# Reading mutations in a minibinder against a peptidase A2 protein

The target is a peptidase A2 domain-containing protein from Saganbacteria, possibly a single domain of it.

Target sequence: MITFKYRKEKNKFGKTIFRPVADIVLNSNDNSIEVGMYIDSGADVSLIPLSIGLALGFSQEASEIREMKGISSEPIPYVLKEVNFIFNNYKFKGKVAWALIEEIPILLGRMDIFTRFKIIFDESEKVINFVPKF

Starting 79-residue binder: MEEYERRIRFFFQGIDVTFYIYPNYFIIYLDNGDPFKFKKEDYEISPHLDDLLSDLSEDKRKELSKIIRSLVKLFLFRR

Predicted starting complex, target first:
């Protein structure tokens, strides 16, 4: 069982809140970055902004660029990339949508993730548990 | 000491980089080096960033500078 504590934050009114954000390490080759990712069961694939992919050493060919529907009516250009997801000491390969813009949420989506784990949001203990399916 | 809004840590080609984002400024560390402070309105930080990265090869400086500028925009971008 892999456990992430909720992130303790202050909202814009100064009140302490706890957010269920998983601090995931993404890795590609010799590059890695720790990112706080919101778990989104409505997202088909995990989503990272331009700068996070650049930190992983990503580049794109124009023929690889796809489009997805964004928050606004404007399409979001992205490229599918393979990464290692590192959940504490548990490492596995999966795909992310590397958005070629910055103004998007950082999401942990269904592809390569939701089939691996039972995901439990425990509000009483302020933890997210990732329980391997197997 | 002021409370940071966010901490970001990444490793790029063997270089350990840490950002601390505060309300009006951010601080960058490379490996165990001295902190380098930037005002948020100075998100175009090319001259200061060259000083921070001066011990790196030219290719690493260019790549890391691009990444740092992108991360700065990501965390300073607001309406």
């Amino acid at each position: 069982m892999i456990t992430f504590k909720y992130r303790k934050e202050k909202n814009k009114f100064g009140k302490t809140i706890f957010r269920p954000v998983a601090d995931i390490v993404l890795n590609s080759n010799d590059n890695s970055i720790e990112v706080g990712m919101y778990i989104d069961s409505g997202a088909d694939v995990s989503l990272i902004p331009l700068s996070i992919g650049l930190a992983l050493g990503f580049s794109q060919e124009a023929s690889e660029i796809r489009e997805m529907k964004g928050i606004s009516s404007e399409p979001i250009p992205y490229v599918l990339k393979e990464v290692n997801f590192i959940f504490n000491n548990y490492k596995f390969k999966g795909k992310v949508a590397w958005a070629l813009i910055e103004e998007i949420p950082i999401l942990l989506g269904r592809m390569d993730i939701f089939t691996r784990f039972k995901i439990i949001f425990d509000e009483s203990e302020k933890v997210i548990n990732f329980v391997p399916k197997f | 000491m002021e409370e940071y809004e966010r901490r970001i840590r990444f490793f790029f080609q063997g270089i350990d980089v840490t950002f601390y984002i505060y309300p009006n400024y951010f601080i960058i560390y490379l490996d165990n080096g001295d902190p380098f402070k930037f005002k948020k309105e100075d998100y175009e930080i090319s001259p200061h960033l060259d000083d921070l990265l001066s011990d790196l090869s030219e290719d690493k400086r260019k790549e890391l500078s691009k990444i740092i500028r992108s991360l700065v925009k990501l965390f300073l971008f607001r309406r």

The target's site includes a strand from Asn31 to Val35, a helix around Ser51 and Ala55, and a loop carrying Glu102 and Glu103. The binder's first strand pairs with that strand, and its second helix rests against that helix.

All structures and outcomes here are computed, and none has been confirmed by experiment. Every mutation is in the binder, and each mutant is built from and compared with the running best, initially the starting design.

## Mutant 1

Problem: Gln13, in a binder loop, makes a backbone hydrogen bond with the target's Asn31. What does Gln13His do?

Solution: It is predicted to be very harmful. The mutant has no reliable placement on the target. A short, rigid ring may suit this loop less well than a flexible chain.

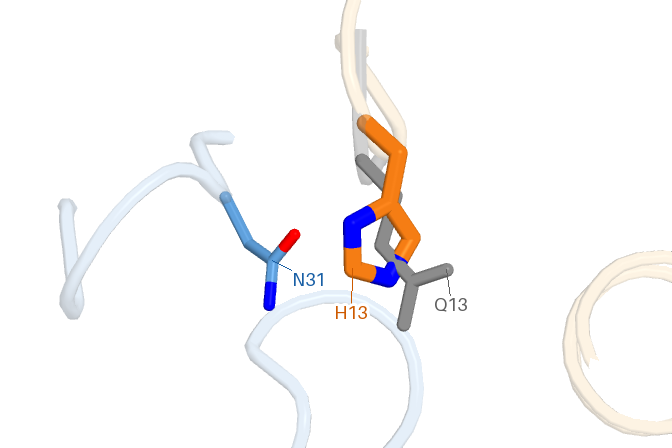
Gln13His laid onto the earlier pose near target Asn31, with the old side chain gray, the new one orange and target residues blue. Here and below, any dashes link polar atoms that lie close in one sampled model; a bond that most other predictions lack is treated as absent in the text.

## Mutant 2

Problem: Phe11, in the first strand, pairs backbone to backbone with the target's Ser32. How does Phe11Met fare?

Solution: The swap is predicted to be harmless, with no real gain, so the running best stands. Met11 keeps the hydrogen bond, which needs no aromatic side chain.

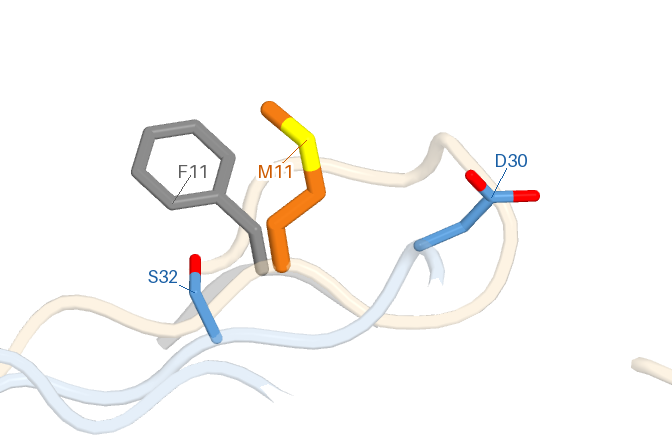
Phe11Met beside target Asp30 and Ser32.

## Mutant 3

Problem: The binder's Arg7 forms a salt bridge with target Glu34, Arg9 pairs with that residue's backbone, and Leu71 rests on target Ser51. What follows from Arg7Asn/Arg9Glu/Leu71Ile?

Solution: Together they are predicted to be harmless but bring no advance, and are dropped. Asn7 has no lasting contact, Glu9 only grazes target Leu54, and Ile71 meets Ser51. The binder sits differently, so this says little about what the original pose tolerates.

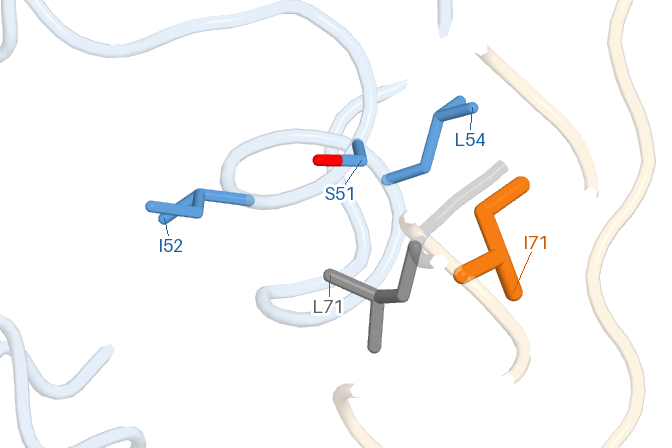
Leu71Ile with target Ser51, Ile52 and Leu54.

## Mutant 4

Problem: Leu71, in the second helix, lies against the target's Ser51. What is the effect of Leu71Ser?

Solution: Serine is predicted to be very harmful, and the complex becomes uncertain. A small polar side chain probably leaves a gap where leucine supplies nonpolar bulk between the helices.

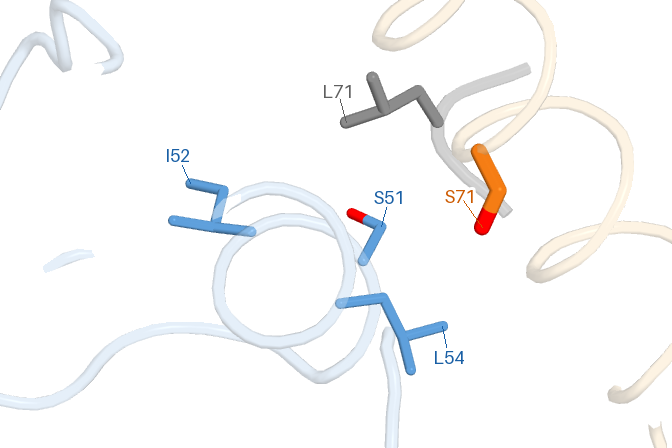
Leu71Ser with target Ser51, Ile52 and Leu54.

## Mutant 5

Problem: Gln13 has its backbone hydrogen bond with target Asn31. What happens with Gln13Lys?

Solution: This mutation is predicted to be helpful and enters the running best. Lys13 keeps the same bond. Lysine is flexible like glutamine and unlike histidine, and its charge may suit a region holding target Asp30, although no new salt bridge appears.

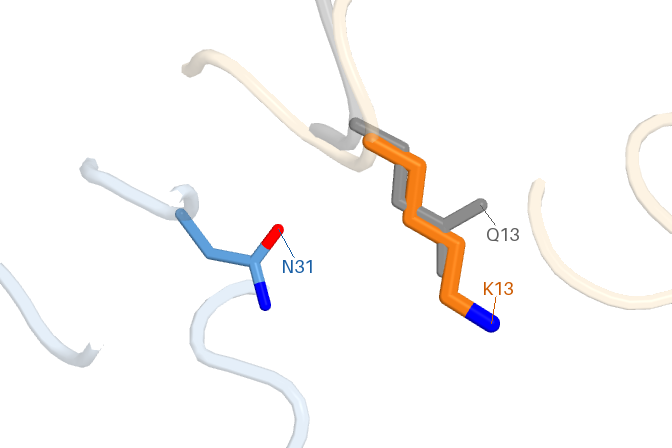
Gln13Lys beside target Asn31.

## Mutant 6

Problem: Phe11 pairs with the backbone of target Ser32. How does Phe11His compare?

Solution: Histidine is predicted to be helpful and is carried forward. The pairing persists, and the binder's Arg9 gains a salt bridge with target Glu34. A smaller, polar ring may suit the neighborhood of target Asp30 and Ser32 better than nonpolar phenylalanine or methionine.

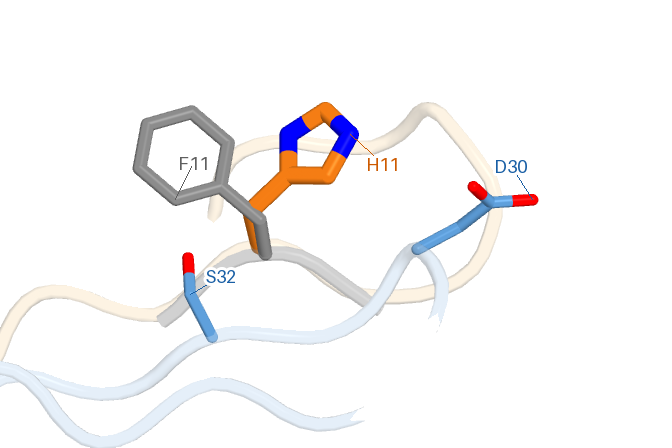
Phe11His beside target Asp30 and Ser32.

## Mutant 7

Problem: Phe77, late in the second helix, touches the target's Glu103. What does Phe77Trp change?

Solution: It is predicted to be harmless, about level with the running best, and is not kept. Trp77 finds no stable contact, while the binder's Phe10 now reaches target Ala55. The loss and gain may offset each other.

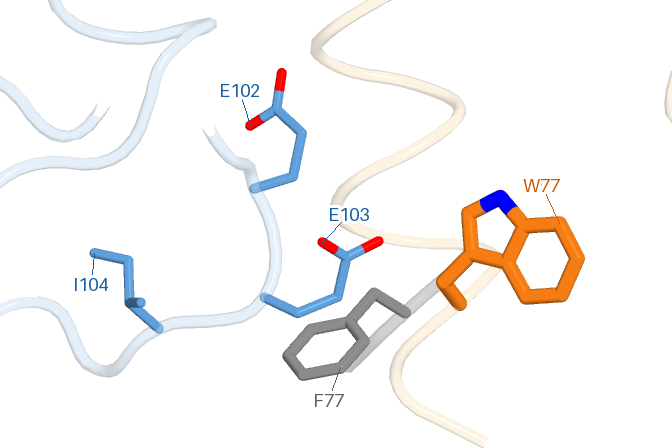
Phe77Trp near target Glu102, Glu103 and Ile104.

## Mutant 8

Problem: Lys13 bonds with target Asn31, Leu71 meets target Ser51, Leu74 touches target Pro49 and Glu102, and Phe77 touches target Glu103. How does Lys13His/Leu71Asp/Leu74Ile/Phe77Tyr fare?

Solution: The combination is predicted to be severely harmful, with no dependable pose. His13 already fares badly alone, and Asp71 puts a charge where even serine is poorly tolerated. Both are suspects, but the four effects cannot be separated.

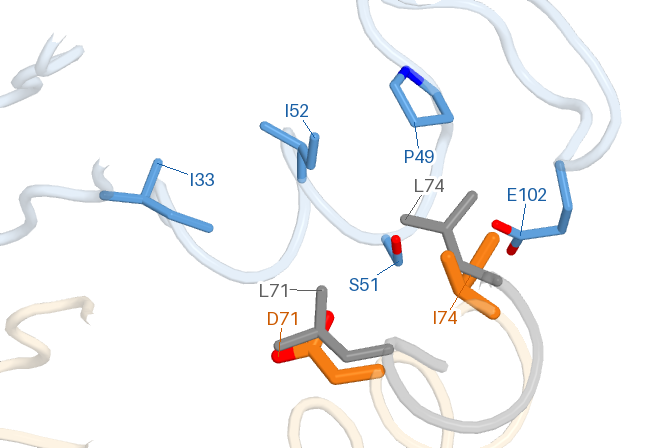
Leu74Ile and Leu71Asp with target Ile33, Pro49, Ser51, Ile52 and Glu102.

## Mutant 9

Problem: Lys66, in the second helix, leans on the target's Leu54. What comes of Lys66Glu?

Solution: Reversing the charge is predicted to be harmless, without benefit, so lysine stays. Glu66 only brushes Leu54, which suggests that this contact contributes little.

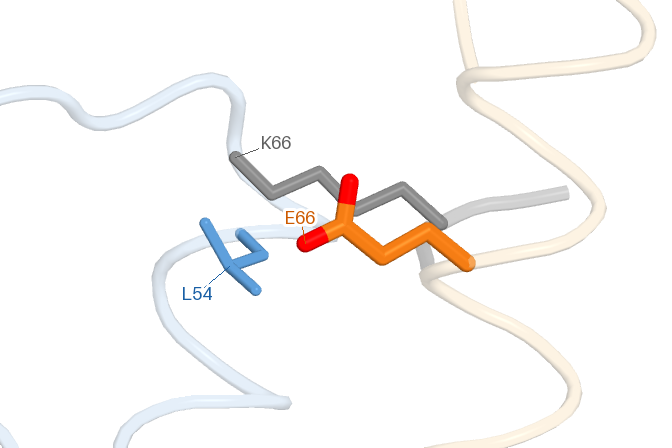
Lys66Glu beside target Leu54.

## Mutant 10

Problem: Leu71 sits against target Ser51. What does Leu71Ile do on its own?

Solution: The mutation is predicted to be very harmful. Ile71 hardly reaches Ser51, and the binder's Arg9 loses its salt bridge with target Glu34. Isoleucine branches closer to the backbone, so shape probably matters here as well as hydrophobicity. Its tolerance in mutant 3 comes with other mutations and a different pose.

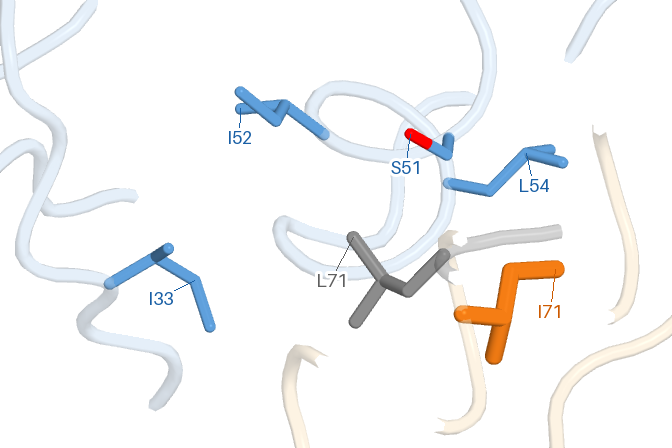
Leu71Ile with target Ile33, Ser51, Ile52 and Leu54.

## Mutant 11

Problem: Phe12 nestles against target Asn31 and Ala55, Lys13 bonds with Asn31, and Ser70 touches target Ser51. What results from Phe12Leu/Lys13Met/Ser70Val?

Solution: A large harmful effect is predicted, and the binder has no convincing placement. Losing the ring that spans the target's strand and helix could contribute, as could making two polar positions nonpolar.

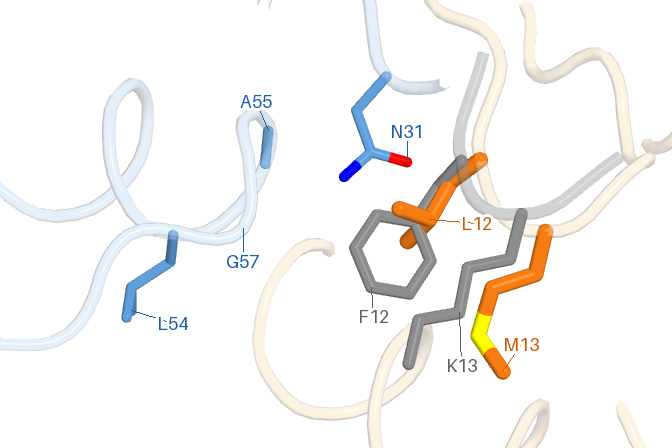
Phe12Leu and Lys13Met laid onto the earlier pose near target Asn31, Leu54, Ala55 and Gly57.

## Mutant 12

Problem: The binder's Arg6 lies against the like-charged target Arg7 and forms a salt bridge with target Glu9. His11 pairs with target Ser32, and Phe77 touches target Glu103. What about Arg6Tyr/His11Tyr/Phe77Leu?

Solution: This set is predicted to be very harmful. Contacts with target Arg7, Ser32 and Glu103 survive, and the binder's Phe10 reaches target Ala55. However, Tyr6 cannot form the salt bridge, and the one from binder Arg9 to target Glu34 also disappears. These losses may outweigh any relief from charge repulsion.

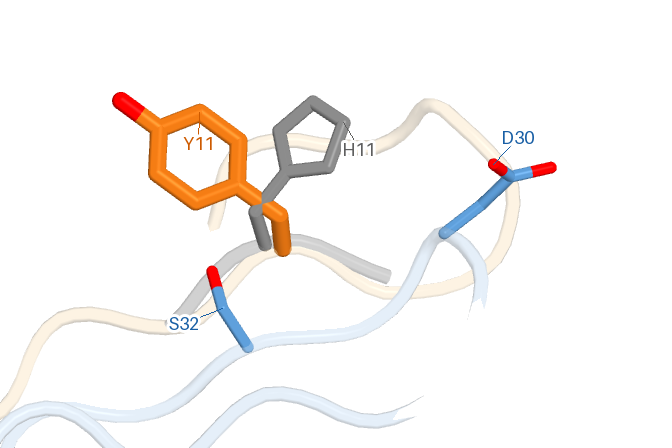
His11Tyr beside target Asp30 and Ser32.

## Mutant 13

Problem: Ile8 rests on target Ile33, Phe77 on target Glu103, and Arg78 on target Ile106. How does Ile8Val/Phe77Trp/Arg78Met compare?

Solution: The trio is predicted to be helpful and becomes the running best. Val8 still meets Ile33, Trp77 covers Glu103 and target Ile104, and Met78 has no persistent contact. The binder's Ser70 gains a hydrogen bond to target Glu102. Since Trp77 alone brings no gain, its partners may let the helix settle closer to the target loop.

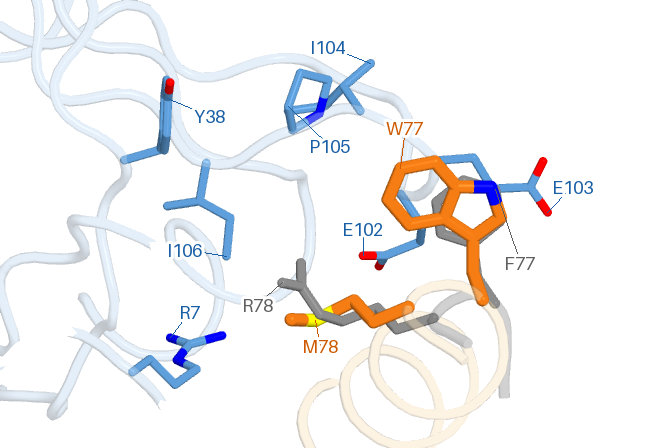
Phe77Trp and Arg78Met near target Arg7, Tyr38 and the stretch from Glu102 to Ile106.

## Mutant 14

Problem: Arg6 lies against target Arg7, Phe10 against target Ile33, and Lys66 against target Leu54. Ser70 touches target Ser51 and hydrogen-bonds to target Glu102. What does Arg6Phe/Phe10Arg/Lys66Gln/Ser70Asp do?

Solution: These mutations are predicted to be severely harmful, leaving the pose unresolved. Arg10 would put a charge against nonpolar Ile33, and Asp70 could repel Glu102. Either is plausible, but neither is tested alone.

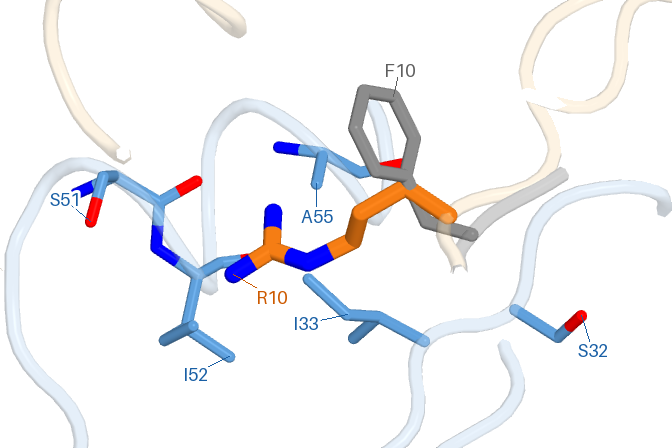
Phe10Arg laid onto the earlier pose near target Ser32, Ile33, Ser51, Ile52 and Ala55.

## Mutant 15

Problem: Arg9 holds target Glu34 through backbone hydrogen bonds, packing and a salt bridge. Phe10 touches target Ile33, and Ile67 touches target Leu54 and Ala55. What follows from Arg9Met/Phe10His/Ile67Met?

Solution: The mutant is predicted to be very harmful, and no trustworthy complex emerges. Methionine cannot make Arg9's salt bridge, and histidine brings polarity to a nonpolar contact. Both may contribute, along with the altered shape at position 67.

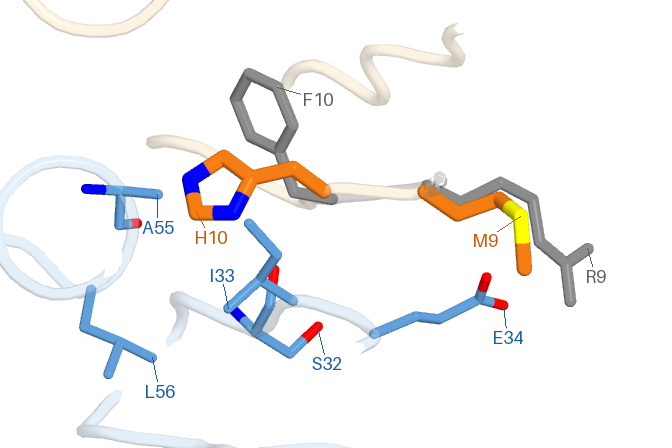
Arg9Met and Phe10His laid onto the earlier pose near target Ser32, Ile33, Glu34, Ala55 and Leu56.

## Mutant 16

Problem: Arg6 touches target Arg7, Phe12 meets target Asn31 and Ala55, and Ile67 meets target Leu54 and Ala55. How does Arg6Trp/Phe12Pro/Ile67Phe fare?

Solution: The effect is predicted to be strongly harmful, with the binder's position left uncertain. Proline lacks a backbone NH and could distort the pairing strand, while the two new aromatic side chains may crowd the interface.

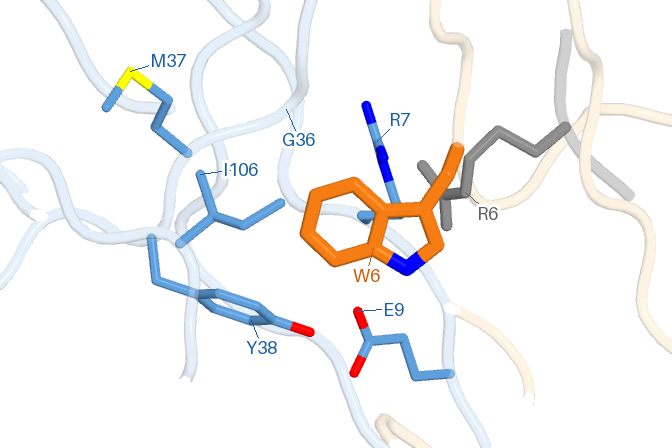
Arg6Trp near target Arg7, Glu9, Gly36, Met37, Tyr38 and Ile106.

## Mutant 17

Problem: Phe10 rests on target Ile33, and Ser70 touches target Ser51 and hydrogen-bonds to target Glu102. The binder's Pro23 and Arg69 have no regular target contact. What comes of Phe10Ile/Pro23Thr/Arg69Ala/Ser70Asn?

Solution: The four are predicted to be helpful together and are kept. Ile10 maintains the Ile33 contact, Asn70 lies against Ser51 and Glu102 without the hydrogen bond, and the binder's Leu74 gains contact with Glu102. Thr23 and Ala69 stay out of contact, and Arg9 loses one backbone hydrogen bond to target Glu34 while remaining paired with it. Closer packing may contribute, but the contacts do not single out a cause.

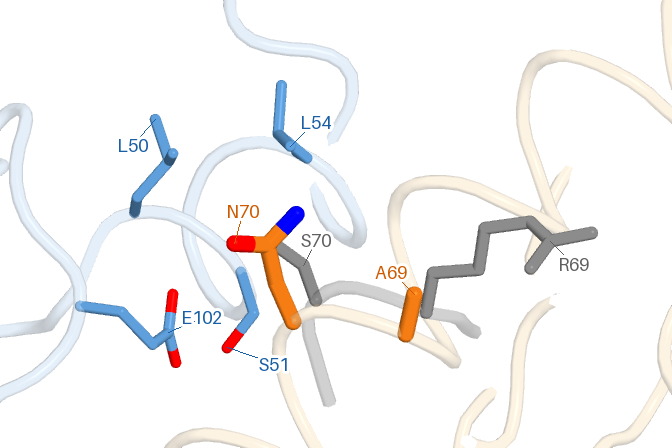
Ser70Asn and Arg69Ala near target Leu50, Ser51, Leu54 and Glu102.

## The overall best design

Mutant 17 is the overall best, carrying Ile8Val/Phe10Ile/Phe11His/Gln13Lys/Pro23Thr/Arg69Ala/Ser70Asn/Phe77Trp/Arg78Met. It is predicted to be far better than the starting design, with a confidently modelled interface.

Final sequence: MEEYERRVRIHFKGIDVTFYIYTNYFIIYLDNGDPFKFKKEDYEISPHLDDLLSDLSEDKRKELSKIIANLVKLFLWMR

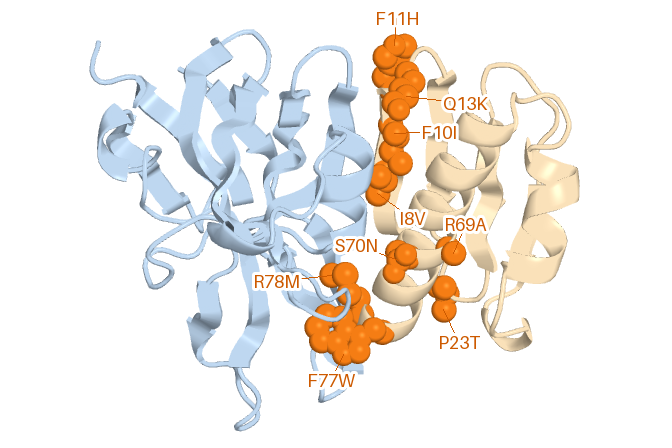
The final complex, with the target pale blue, the binder pale orange and side chains that differ from the start as orange spheres.

## What this target wants from a binder

The predictions favor a binder strand paired with the target's Ser32 and Glu34. Binder arginines at 7 and 9 form salt bridges with Glu34, while nonpolar side chains at 8 and 10, here valine and isoleucine, cover target Ile33. Histidine is preferred at 11 and lysine at 13. Phe12 spans target Asn31 and Ala55, although it is never varied alone.

On the binder's helix, they favor leucine specifically at 71, against target Ser51. Nonpolar Ile67 and Leu74 meet the target's Leu54 and Ala55, and its Pro49 and Ile106, respectively. Position 70 suits a small, neutral polar residue near target Glu102. Trp77 covers target Glu103 and Ile104, but brings a gain only in combination. Position 66 accepts either charge.

The clearest things to avoid in this pose are histidine at 13 and serine or isoleucine at 71. With less certainty, because the evidence comes from combined mutations, the predictions also disfavor polar or charged residues at 10, an acid at 70 or 71, proline in the pairing strand, and aromatic replacements for the binder's Arg6.